Side chains at the interface of a nanobody and a Streptomyces IPT/TIG domain

The starting design is a 126-residue nanobody that sits against an IPT/TIG domain-containing protein from Streptomyces, mainly through its CDR3 loop. All structures and binding effects described here are computed, not measured.

Target sequence: MPMSPNRGPTAGGTLVTITGAYLAGTREVLFGSRPATHITQVSPTQVTAVSPAGNGVAGVTLITAAGVSNAAPFY

Starting design: QVQLVESGGGLVQAGGSLRLSCAASGLTLSDYNTAWFRRAPGKEREFVAAISGIGGFTYYADSVKGRFTISRDHAKNTVSLQMNSLRPEDTAVYYCAARGPKYFFPVNLAEQTLYWGQGTRVTVSA

Numbering runs sequentially along each chain, without an antibody scheme. In the binder's CDR3, F104 nestles among target P2, I18, V60, L62 and N70 to A72, while the backbone at 104, 105 and 107 hydrogen-bonds to the target's backbone. Binder P106, L109 and E111 gather around target Y22. From CDR1, N33 meets target N70, and from CDR2, I54 and F57 cover target G59, A71 and P73. Each design alters the template, meaning the best binder so far.

1. G55L places leucine at a CDR2 position with no steady target contact. This design is predicted to outperform the start and becomes the template. L55 rests against target A71, A72 and P73, while binder I54 loses its contact with P73. Covering more of this nonpolar patch probably accounts for the gain.

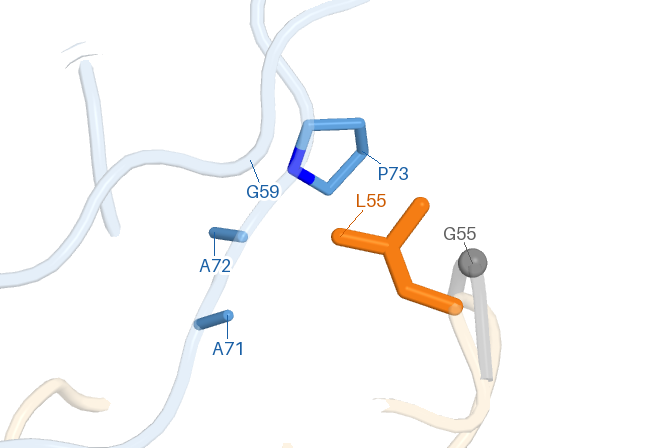
G55L beside target G59, A71, A72 and P73, with the old residue gray, the new one orange and the target blue. These views use one predicted model apiece and draw its polar contacts as dashes; the text goes by what most predictions agree on, which may be fewer bonds.

2. F57R puts arginine in place of the ring lying on target G59 and A71. The binder is predicted to hold the target far less firmly. No reliable pose emerges, but a flexible, charged side chain seems a poor match for small nonpolar residues.

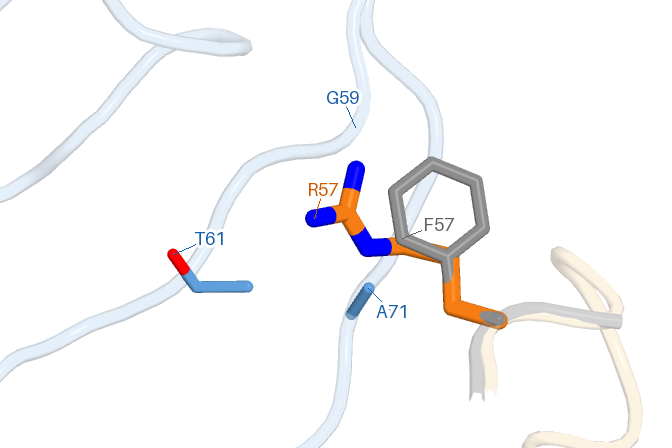
F57R laid onto the template's pose, near target G59, T61 and A71.

3. T113Y enlarges a CDR3 residue that has no consistent contact with the target. The prediction is a large loss of binding. The design cannot be placed with confidence, and the contacts do not explain why.

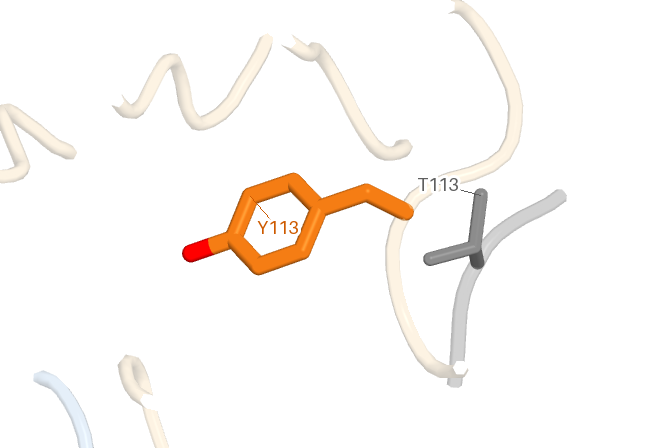
T113Y, with no target residue close enough to draw.

4. E111W replaces the glutamate against target Y22 with tryptophan. This should make binding much weaker, by the computation. The bound arrangement is uncertain; the double ring may be too bulky for the space beside that tyrosine.

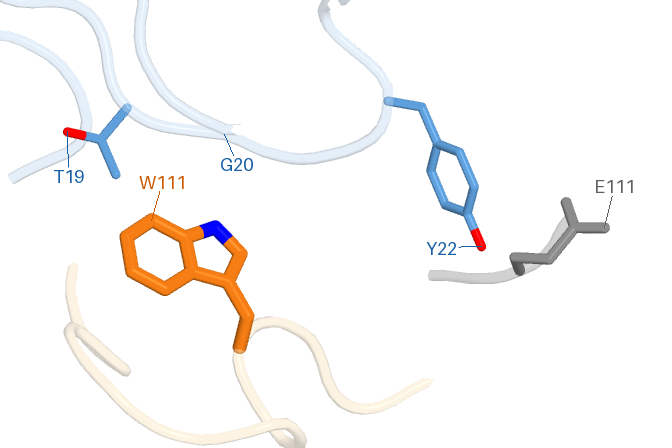
E111W laid onto the template's pose, near target T19, G20 and Y22.

5. N108P and L109T alter neighbors in CDR3: N108 grazes target A66 and G67, and L109 leans on target Y22. Together they greatly loosen the predicted grip, leaving no dependable pose. Proline may strain the loop and threonine offers less nonpolar surface, but their effects cannot be separated.

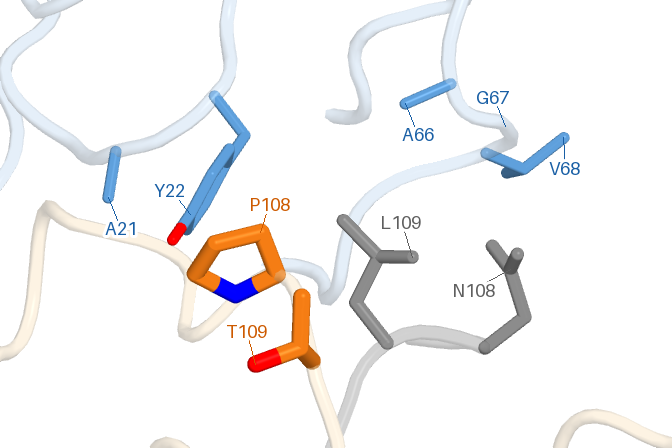
N108P and L109T laid onto the template's pose, near target A21, Y22 and A66 to V68.

6. F104Y adds a hydroxyl to the ring seated among target P2, I18, V60, L62 and A72. Binding is expected to weaken sharply. There is no trustworthy pose to inspect, though a hydrophobic pocket plausibly offers the hydroxyl neither room nor a hydrogen-bonding partner.

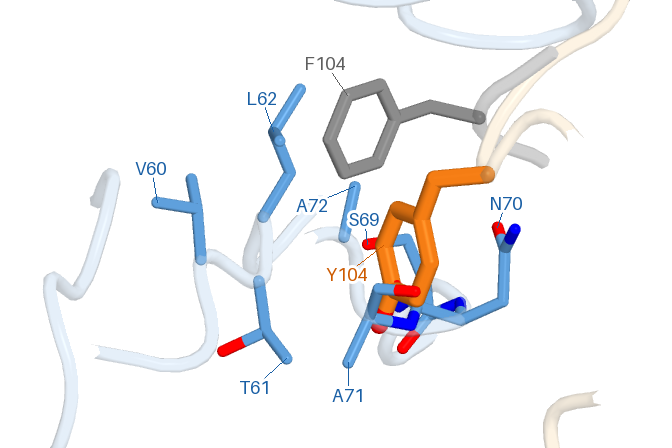
F104Y laid onto the template's pose, near target V60, L62, N70 and A72.

7. Y59H changes a CDR2 tyrosine that hydrogen-bonds to the backbone of target S69. The design roughly matches the template in predicted binding, and Y59 stays. H59 lies against target V68 instead, so new packing may offset the lost bond.

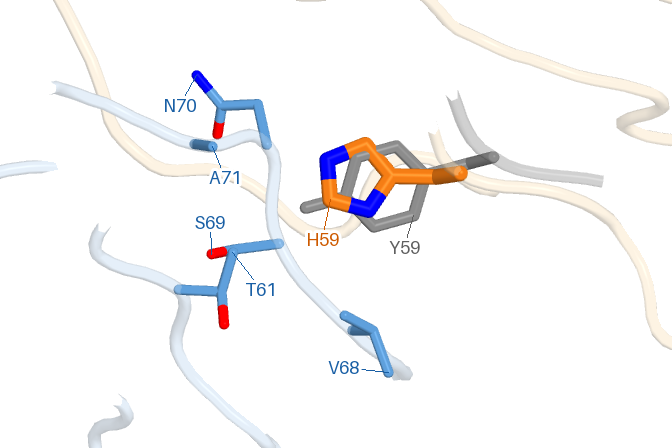
Y59H near target T61, V68, S69 and A71.

8. F105Q replaces a residue that both rests on target N70 and hydrogen-bonds to it through the backbone. The modelled binder holds the target less firmly. Q105 keeps the hydrogen bonds, but its packing shifts to target A21, suggesting that the ring's contact with N70 has value of its own.

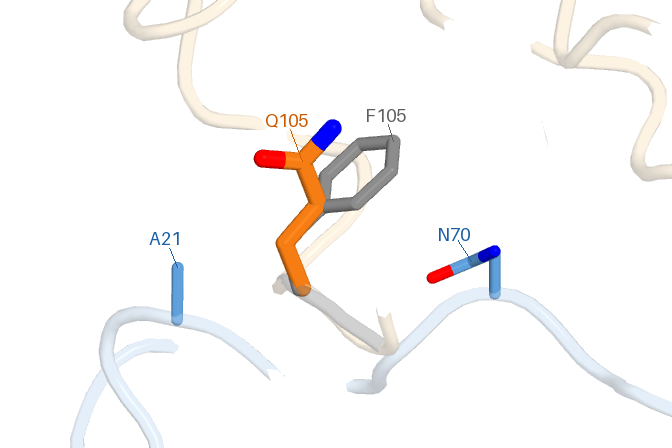
F105Q near target A21 and N70.

9. S52W swaps a CDR2 serine that just brushes target N70 and A71 for tryptophan. The computed result is a large loss, with no well-defined pose. Light contact need not mean spare room, and tryptophan probably crowds the interface.

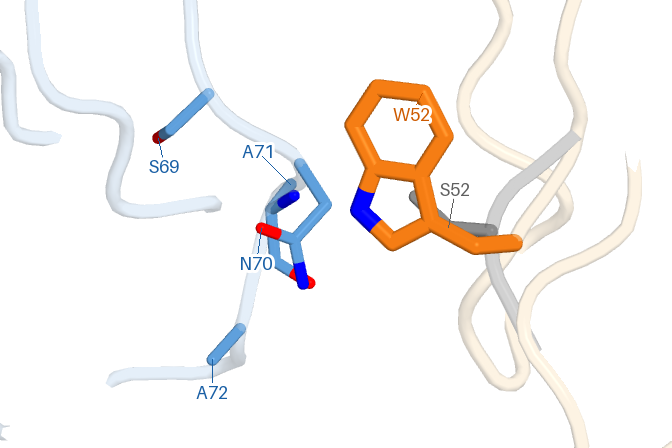
S52W laid onto the template's pose, near target S69 to A72.

10. F104L and V107T change the ring in the target's hydrophobic pocket and a valine that touches target S69 and N70 and pairs backbones with V68. The pair is predicted to make binding far weaker. The pose is unresolved. Both substitutions reduce nonpolar surface, and either could be responsible.

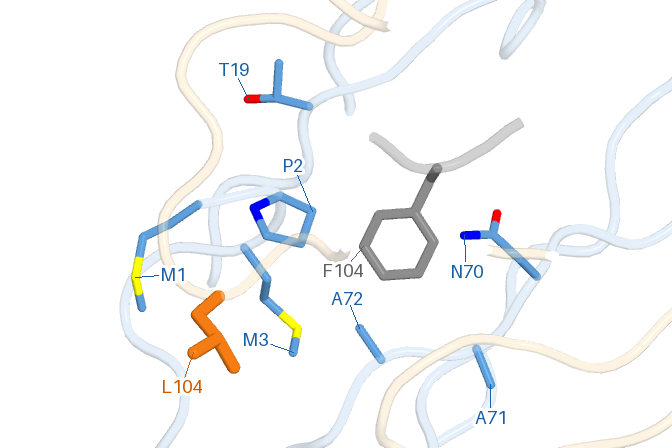
F104L laid onto the template's pose, near target P2, T19 and N70 to A72.

11. E111I and L114D remove a charge beside target Y22 and add one at a position without steady target contact. They improve the predicted grip, and both enter the template. I111 still meets target Y22, D114 makes no lasting contact, and binder F104 picks up packing against target N70. A compact nonpolar side chain may suit the tyrosine ring, although neither substitution is tested alone.

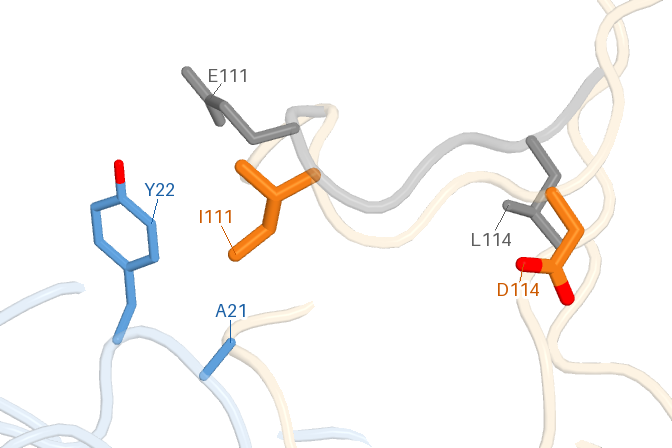
E111I and L114D, with target A21 and Y22.

12. Y103W enlarges a residue that lies over target T19 and G20 and bonds through its backbone to target N70. Binding is expected to weaken greatly. W103 keeps the bond but trades target T19 for A21, and binder L55 loses target A71. The larger ring may nudge the whole binder out of position.

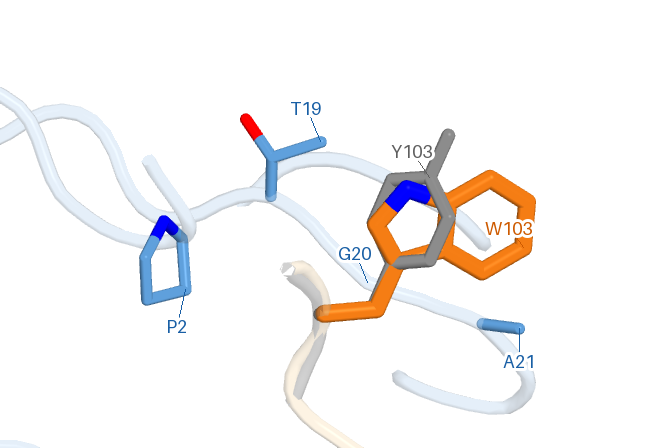
Y103W near target P2, T19, G20 and A21.

13. L109I exchanges the leucine on target Y22 for its isomer. This design underperforms the template in predicted binding. I109 touches the same tyrosine, so the contacts give no explanation; branching nearer the backbone may fit less well.

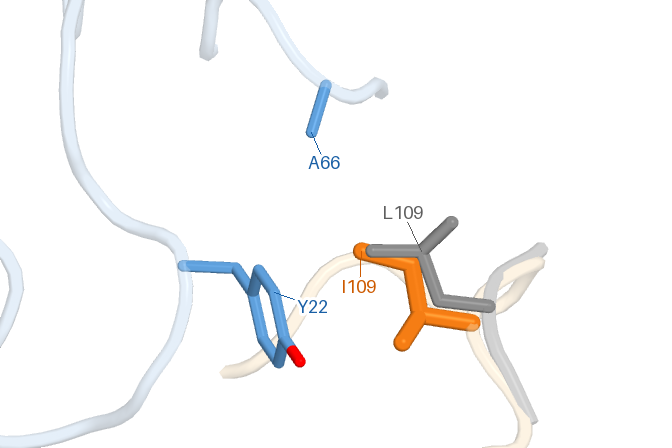
L109I near target Y22 and A66.

14. F104L and I111D shrink the pocket residue and return an acid to the position against target Y22. The binder is computed to hold much less firmly. L104 keeps its backbone bonds and touches target I18, N70 and A71, but loses P2, V60, L62 and A72. D111 stays on target Y22 and adds a hydrogen bond to it, while binder L55 leaves target A71 and A72. An underfilled pocket is a likely cause, though the aspartate may contribute.

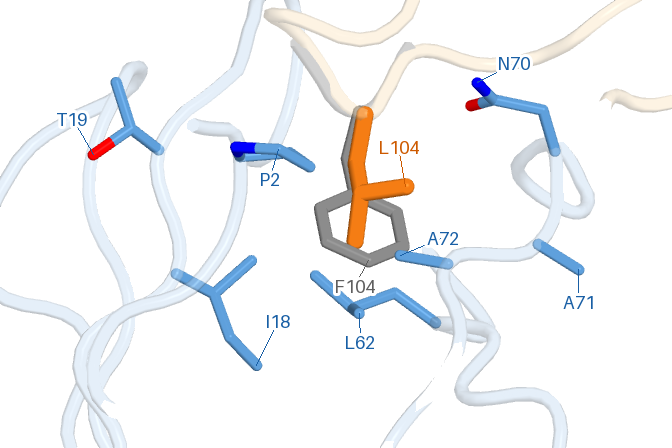
F104L near target P2, I18, L62 and N70 to A72.

15. N33D and Y103E introduce acids where the binder meets target N70 and target T19 and G20, respectively. The prediction is a heavy loss, and no convincing pose is found. Burying charge against uncharged residues could be costly, as could losing the ring.

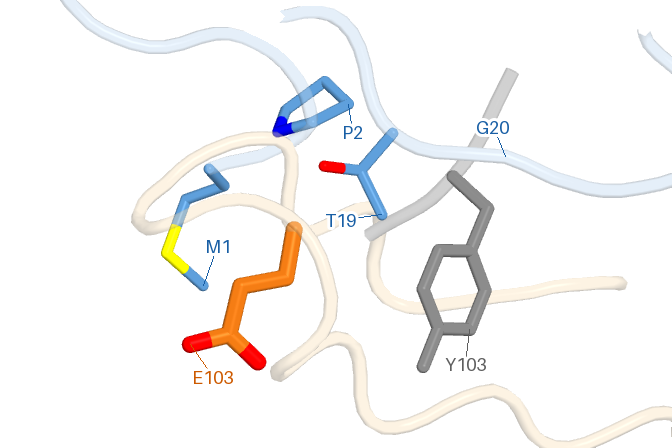
Y103E laid onto the template's pose, near target M1, P2, T19 and G20.

16. K102D reverses the charge of a CDR3 residue that skims target M1, P2 and T19. This is expected to make binding weaker. D102 brushes only M1 and P2, and binder L55 loses target A71 and A72. A shift in how the binder sits may explain more than these faint local contacts do.

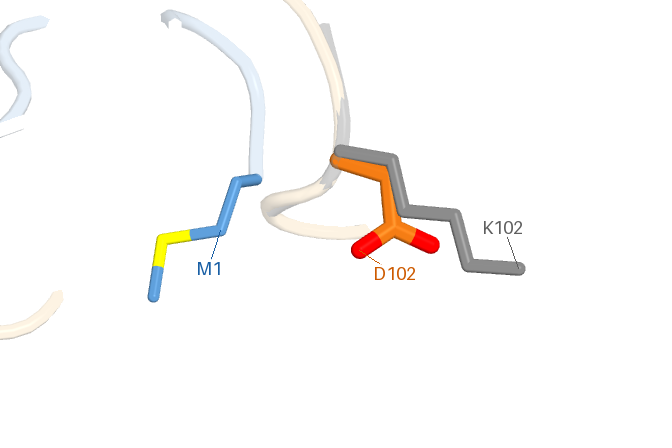
K102D near target M1.

17. V107N puts an amide in place of the valine that rests on target S69 and N70 and pairs backbones with V68. It loosens the predicted grip severely, and the binder's placement becomes uncertain. Valine favors an extended backbone, which may support that pairing while its methyl groups supply packing.

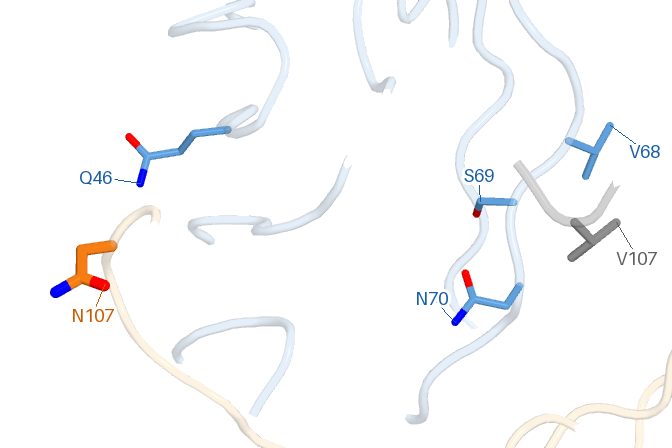
V107N laid onto the template's pose, near target Q46, V68, S69 and N70.

18. T113Y is now made on the template carrying I111 and D114, where T113 still lacks steady target contact. Binding is predicted to strengthen, and the substitution is kept. Y113 makes no stable contact either, but CDR2 adjusts: I54 meets target P73, Y59 meets target V68, and L55 trades target A71 and A72 for V57. The effect appears indirect, and the contrast with design 3 suggests that it depends on the binder's residues at 111 and 114.

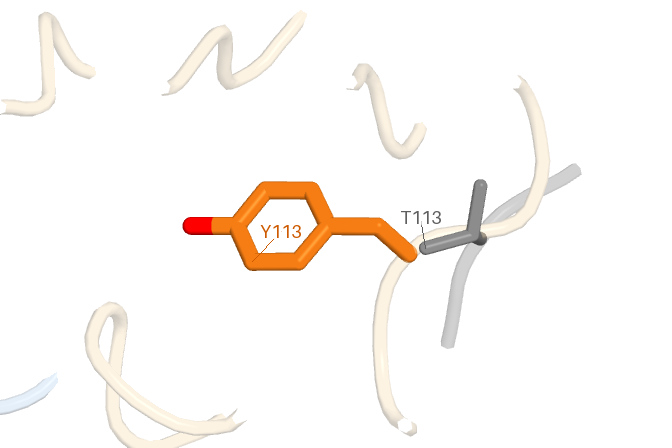
T113Y, with no target residue near enough to draw.

19. F105L replaces the ring against target N70 with a smaller nonpolar side chain. The design falls far below the template in predicted binding. Like glutamine, leucine keeps the backbone bonds but moves its packing to target A21; binder F104 also exchanges target A71 for M3. Hydrophobicity alone seems insufficient here, and the flat ring probably matters.

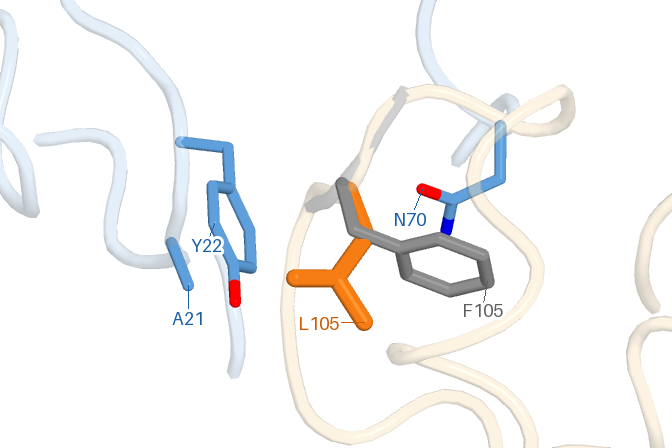
F105L near target A21, Y22 and N70.

The best overall is design 18, carrying G55L, E111I, T113Y and L114D. It is predicted to bind far better than the start, with moderate confidence in the modelled interface.

Final design: QVQLVESGGGLVQAGGSLRLSCAASGLTLSDYNTAWFRRAPGKEREFVAAISGILGFTYYADSVKGRFTISRDHAKNTVSLQMNSLRPEDTAVYYCAARGPKYFFPVNLAIQYDYWGQGTRVTVSA

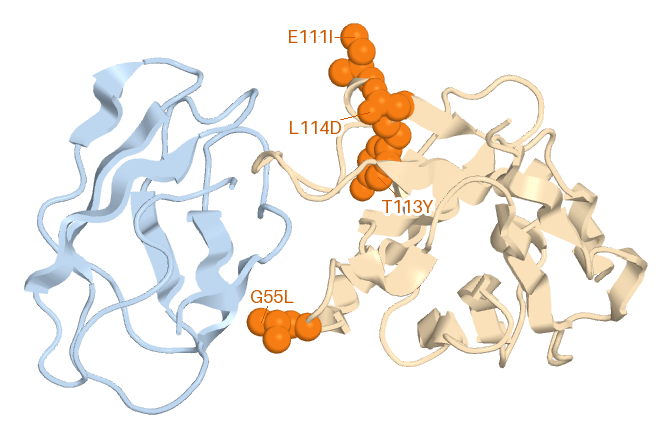
The final complex, with the target pale blue, the binder pale orange and side chains that differ from the start as orange spheres.

Against this target, the predictions favor a CDR3 that combines backbone hydrogen bonds with closely fitted, largely nonpolar side chains. The binder's F104 fills the hydrophobic pocket, Y103 covers target T19 and G20, and F105 and V107 lie against target N70. Around target Y22, they favor leucine at binder position 109 and isoleucine at 111, the latter tested only with D114. Tyrosine at 113 is favored only on the template carrying that pair.

In CDR2, the predictions favor a small residue at 52, leucine at 55 and phenylalanine at 57, with either tyrosine or histidine at 59. They argue against tryptophan at binder positions 52, 103 and 111, arginine at 57, aspartate at 102, and added polarity at 104, 105 and 107. Even conservative substitutions in the CDR3 contacts cost predicted binding, so shape deserves as much attention as chemical class.